Student: What surface of the target does the binder cover?

Tutor: A patch of loops, with a neighbouring helix and parts of strands, on a HicA-family addiction module toxin from Mycobacteriales. All structures and outcomes here are computed predictions, plausible but untested by experiment.

Student: The target sequence is: MGDSWPSLRASDLERIIRRHCGQPIRQSGSHRIYKGKHKKFTFAYHNGDEVGGNMVRRVLVNDVGLTPQDARGEVS

The starting binder, a nanobody, is: EVQLVESGGGVVQPGGSLRLSCVASRIIVSLYYMAWYRQTPGNQRDWLATIVPDGFTDYADSVKGRFTVSRDNAKNTVYLQMNSLRPEDTALYYCRDMSHDYWGQGTLVTVSS

Predicted complex (target, then binder):
Amino acid sequence: MGDSWPSLRASDLERIIRRHCGQPIRQSGSHRIYKGKHKKFTFAYHNGDEVGGNMVRRVLVNDVGLTPQDARGEVS
Amino acid sequence: EVQLVESGGGVVQPGGSLRLSCVASRIIVSLYYMAWYRQTPGNQRDWLATIVPDGFTDYADSVKGRFTVSRDNAKNTVYLQMNSLRPEDTALYYCRDMSHDYWGQGTLVTVSS
Repeated sequence: MGDSWPSLRASDLERIIRRHCGQPIRQSGSHRIYKGKHKKFTFAYHNGDEVGGNMVRRVLVNDVGLTPQDARGEVS
Repeated sequence: EVQLVESGGGVVQPGGSLRLSCVASRIIVSLYYMAWYRQTPGNQRDWLATIVPDGFTDYADSVKGRFTVSRDNAKNTVYLQMNSLRPEDTALYYCRDMSHDYWGQGTLVTVSS
């Protein structure tokens, strides 16, 4: 079991975000605001952008509010 | 108009270090997602590193542990510290404001054996 997290295309990561948070509560161009479990957060990537593993983990765990185990399951 | 101006490129031996700078005008770098990319002839620009407004940083696997992105808000400048340079790091390096999709003109880094 490795500690590394995979990079994802922004569109793939956002699909996971929408599955857990629903539609953005506000959108202006590339800036989308979602309601996570504990707080609102901004997702400001364009669809074709690459998101590295550290940011993938941060978004799913800290922003969306998934447990590390559930977040790992979304990207495996 | 927004301008991003990279500097600090040059010729360095393998194992060496360089620090690149990206000075921005007409945007405040600490408010936006700022990133570094590089490009070799005939290839697409490769993402290397991103710094976001709260200071969190993210890296491509190919440079993690060797490159560090940072910023100096007083100078409105984003940096890329490159250590343990290898010949395959030879490229044109670009700064990008990812939030608004602005690009600099690039600074050339050559790592020659």

Numbering runs sequentially along each chain, without an antibody scheme. Each mutant is built on and compared with the incumbent, the best design so far. What happens with Phe56 to Ile plus Asp58 to Thr, in the binder's CDR2 loop?

Tutor: Predicted affinity falls sharply. In the starting design, Phe56 rests on the target's helix at Asn54, Met55 and Arg58, while Asp58 hydrogen-bonds to the backbone of target Gly52. The mutant has no reliable placement, and neither edit can be blamed alone.

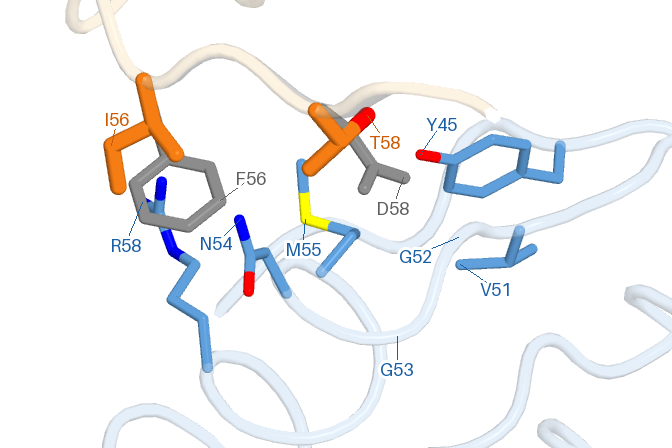
Phe56 to Ile and Asp58 to Thr on the earlier pose, with old side chains gray, new ones orange, and target residues including Gly52, Met55 and Arg58 blue. Each close-up shows one of several predicted models, with close polar atoms joined by dashes; the text counts only contacts that most of the models share.

Student: And Phe56 to Asp?

Tutor: That is predicted to be harmless, but no gain, so the incumbent stays. Asp trades the ring's packing for a hydrogen bond to target Asn54 and a salt bridge with target Arg58. Binder Thr57 and Asp58 also gain hydrogen bonds to that asparagine, so polar contacts seem to compensate.

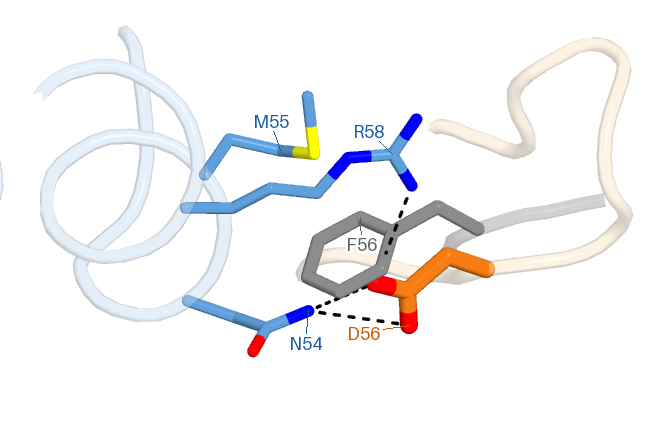
Phe56 to Asp beside target Asn54, Met55 and Arg58.

Student: What about Tyr33 to Trp, in CDR1?

Tutor: It is predicted to be very harmful. Either ring lies against target Ala44 and Tyr45, and binder Asp101 even gains contact with target His46. The contacts don't explain the loss, though the larger ring may fit poorly.

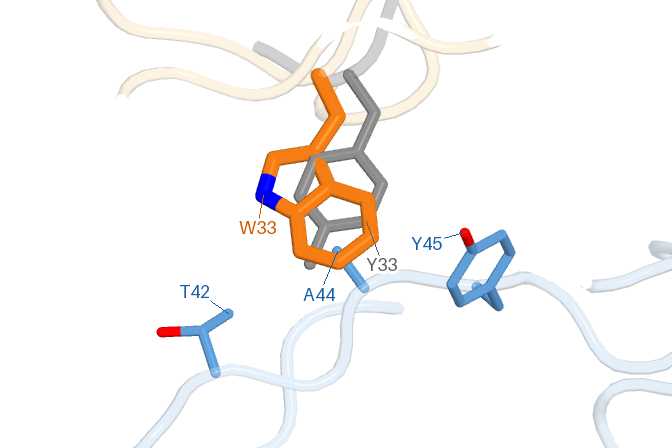
Tyr33 to Trp beside target Thr42, Ala44 and Tyr45.

Student: Ser99 to Arg, in CDR3?

Tutor: Predicted affinity rises, and this mutant becomes the incumbent. Serine makes a backbone hydrogen bond to target Ser30, whereas arginine lies against target His31 and hydrogen-bonds to it. Target His46 gains a hydrogen bond from binder Arg96 and contact with binder Asp101, but loses its bond to the backbone of binder Met98. Binder Val52 also leaves target Met55. Arginine's longer reach and the new contacts apparently outweigh those losses.

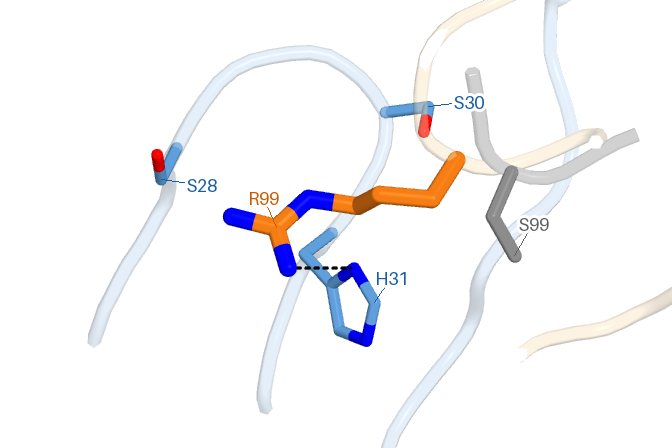
Ser99 to Arg beside target Ser28, Ser30 and His31.

Student: With Arg99 carried forward, what about Phe56 to Ile plus Asp101 to Thr?

Tutor: There is a large fall in predicted affinity. The edits alter contacts with the target's helix and His46, and no dependable pose emerges. Both mutants containing Ile56 fare badly, which casts suspicion on it without isolating it.

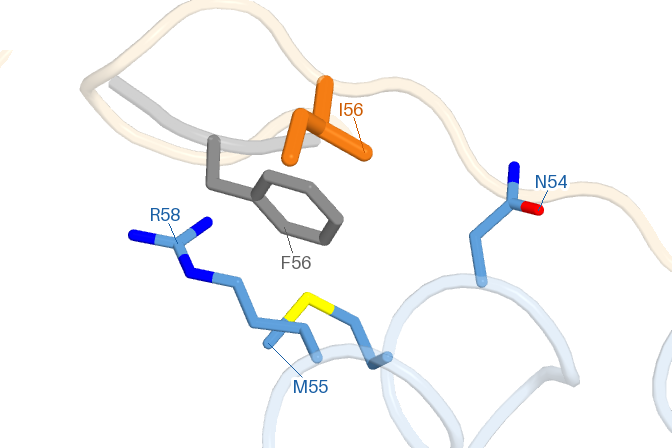
Phe56 to Ile beside target Asn54, Met55 and Arg58.

Student: Tyr33 to Glu with Asp58 to Trp?

Tutor: The pair is predicted to be very harmful, leaving the binder's position uncertain. Glu puts a charge where a ring meets target Ala44 and Tyr45, and Trp puts bulk where a small carboxylate meets the target's backbone. Either could be responsible.

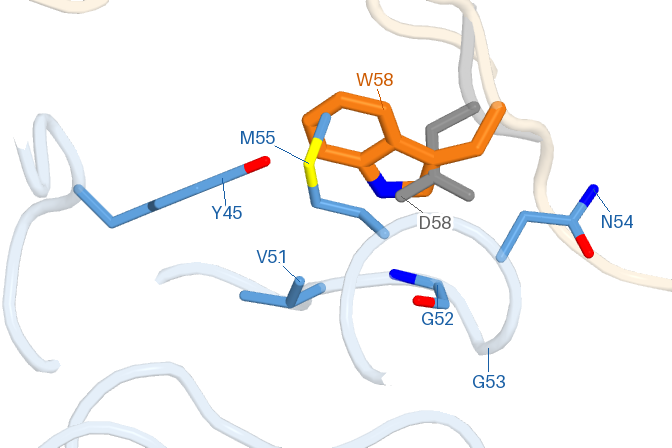
Asp58 to Trp on the earlier pose, near target Gly52 and Met55.

Student: Asp58 to Phe with Tyr59 to Thr, both in CDR2?

Tutor: Predicted affinity falls steeply, with no trustworthy pose. Binder Tyr59 only grazes target Gly52, so the likelier cause is losing Asp58, whose hydrogen bond a phenyl ring cannot replace.

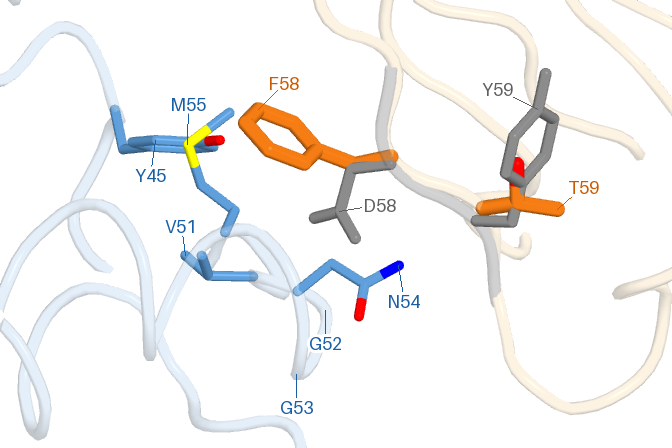
Asp58 to Phe and Tyr59 to Thr on the earlier pose, near target Gly52, Gly53 and Met55.

Student: What if Tyr33 to Trp and Phe56 to Asp are combined?

Tutor: Together they are predicted to be very harmful, and the binder cannot be placed with confidence. Given the earlier single edits, the disturbance probably comes from Trp33 beside target Ala44 and Tyr45.

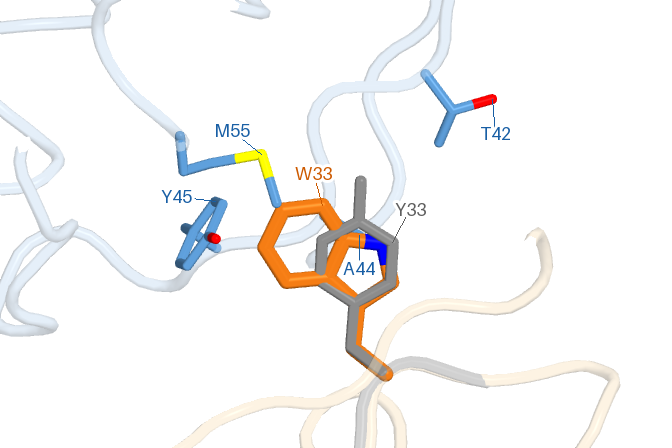
Tyr33 to Trp on the earlier pose, near target Ala44, Tyr45 and Met55.

Student: Arg96 to Leu, in CDR3?

Tutor: This edit alone makes predicted affinity fall sharply. Arginine forms a salt bridge with target Asp49 and a hydrogen bond to target His46. Shorter, uncharged leucine can supply neither, which plausibly explains why no convincing complex emerges.

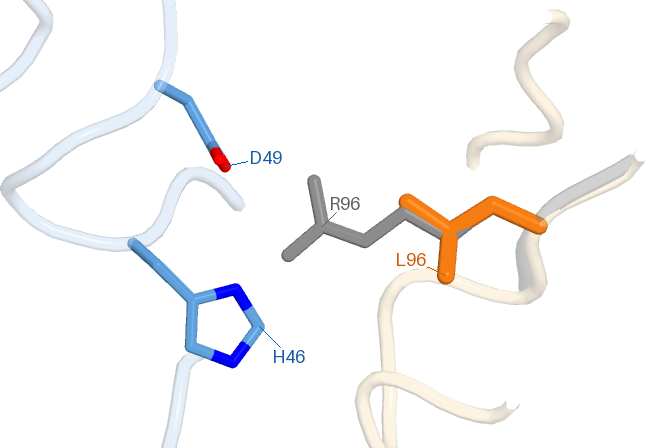
Arg96 to Leu on the earlier pose, near target His46 and Asp49.

Student: Tyr33 to Phe with Phe56 to Val?

Tutor: Predicted affinity falls a long way, and the pose is unresolved. Phe33 keeps a ring but drops the hydroxyl. Val56, like isoleucine, branches next to the backbone and may fit the target's helix poorly. Their effects can't be separated.

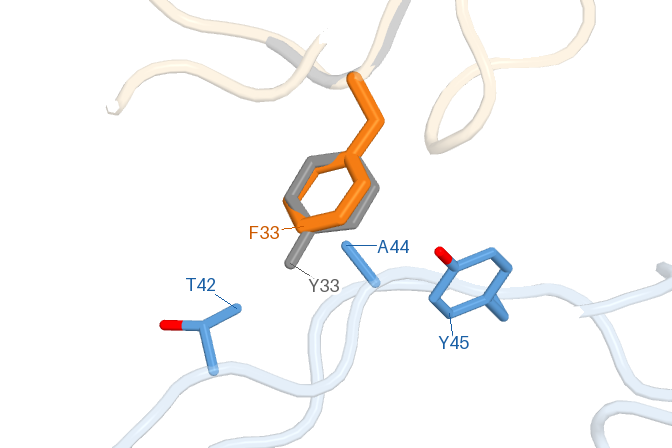
Tyr33 to Phe on the earlier pose, near target Thr42, Ala44 and Tyr45.

Student: How does Asp54 to Phe, in CDR2, fare?

Tutor: It is predicted to be harmful, though less drastically. The salt bridge with target Arg58 disappears, and the ring finds no lasting contact. Binder Arg96 and Asp101 also lose touch with target His46. A negative charge seems to suit this position better.

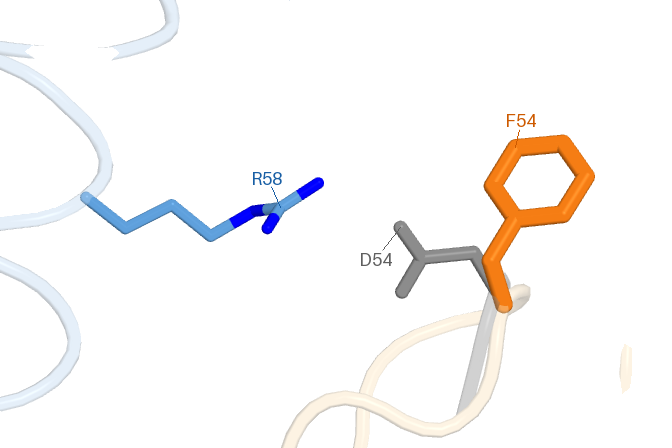
Asp54 to Phe beside target Arg58.

Student: Tyr33 to Phe with Asp58 to Gly?

Tutor: The fall in predicted affinity is large, with no reliable pose to inspect. Besides the missing tyrosine hydroxyl, glycine removes the side chain that bonds to target Gly52 and may loosen CDR2.

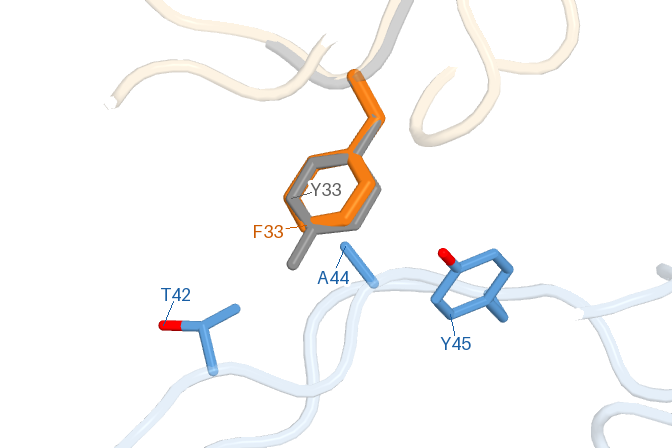
Tyr33 to Phe overlaid on the earlier pose, with target Ala44 and Tyr45.

Student: Tyr33 to Lys by itself?

Tutor: That is predicted to be very harmful, and the binder's placement becomes doubtful. A flexible, charged chain is probably a poor substitute for a flat ring against target Ala44 and Tyr45.

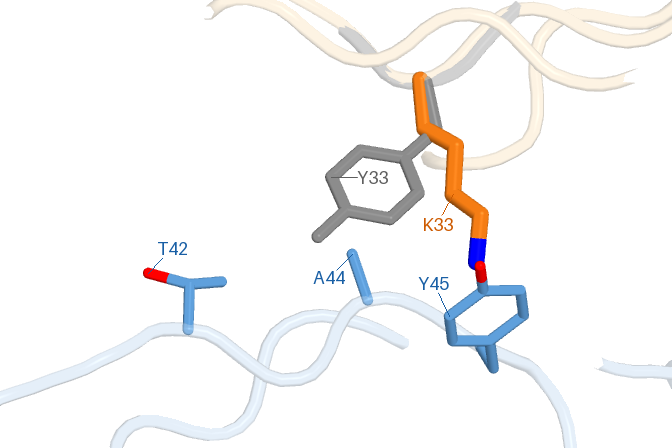
Tyr33 to Lys on the earlier pose, near target Thr42, Ala44 and Tyr45.

Student: And Tyr33 to Lys with Asp54 to Gly?

Tutor: Again predicted affinity falls steeply, without a settled pose. Lys33 could account for that alone, so any added cost of losing the salt bridge to target Arg58 is hidden.

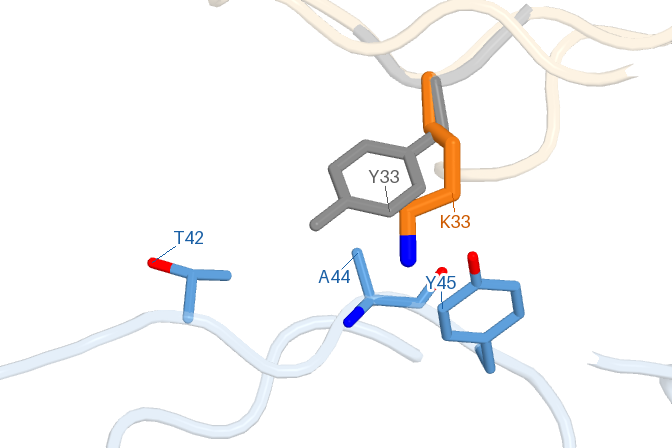
Tyr33 to Lys overlaid on the earlier pose, with target Ala44 and Tyr45.

Student: Tyr33 to Phe with Arg96 to Phe?

Tutor: This pair is predicted to be very harmful and yields no credible pose. Like leucine, Phe96 cannot form a salt bridge with target Asp49. That may be explanation enough, leaving the role of the tyrosine hydroxyl open.

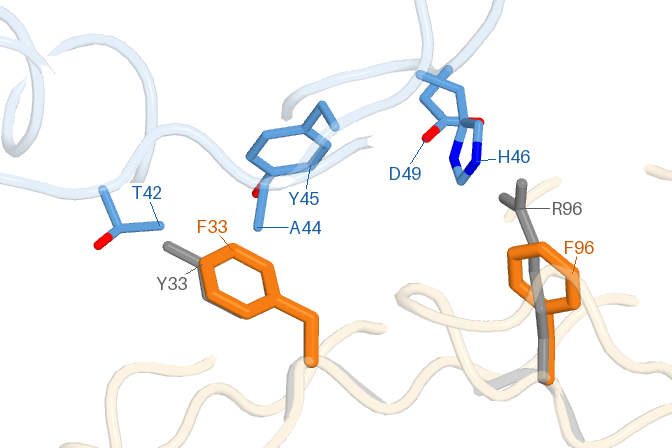
Tyr33 to Phe and Arg96 to Phe on the earlier pose, near target Tyr45, His46 and Asp49.

Student: Phe56 to Leu with Tyr59 to Asp?

Tutor: The pair is predicted to be helpful, and both edits join the incumbent. Leucine keeps the packing against target Asn54, Met55 and Arg58, while Asp59 gives up tyrosine's faint contact with target Gly52. Binder Tyr33 and Val52 now meet target Met55, and the backbone of binder Thr57 hydrogen-bonds to target Asn54. Leucine, smaller than Phe and branching farther out than Ile or Val, may let the loop settle closer, but neither edit can take sole credit.

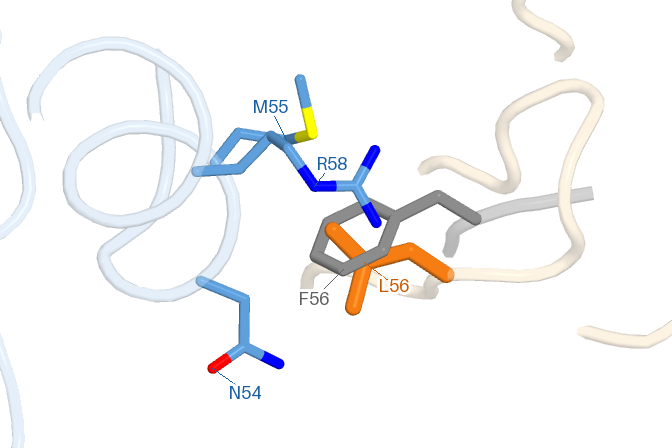
Phe56 to Leu beside target Asn54, Met55 and Arg58.

Student: Where does that leave the design?

Tutor: The best overall carries Phe56 to Leu, Tyr59 to Asp and Ser99 to Arg. Its predicted affinity is above the starting design's, and its interface is modelled with moderate confidence.

Its sequence is: EVQLVESGGGVVQPGGSLRLSCVASRIIVSLYYMAWYRQTPGNQRDWLATIVPDGLTDDADSVKGRFTVSRDNAKNTVYLQMNSLRPEDTALYYCRDMRHDYWGQGTLVTVSS

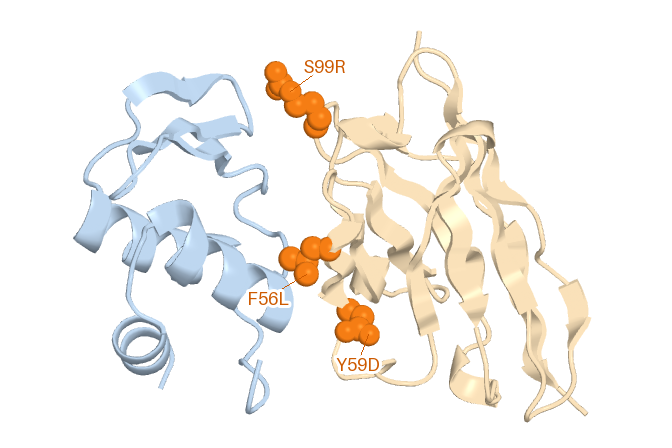
The final complex, with the target pale blue, the binder pale orange and side chains that differ from the start as orange spheres.

Student: What does this target want from a binder?

Tutor: The predictions favor close packing supported by matched charges. For packing, binder Tyr33 covers target Ala44, Tyr45 and Met55, and Leu56 lies along the target's helix. Binder Trp47, Val52 and Met98 add contacts that no edit tests. Among polar side chains, the predictions favor binder Arg96 opposite target Asp49, Asp54 opposite target Arg58, and the long Arg99 reaching target His31. Binder Asp58 appears to suit the target's backbone from Gly52 to Asn54, though it is only ever replaced alongside another edit.

They argue against Trp or Lys at binder position 33, and against hydrophobic replacements for the binder's salt-bridging residues. Binder position 56 tolerates Phe, Leu or Asp, while Ile and Val look risky there on the evidence of paired edits.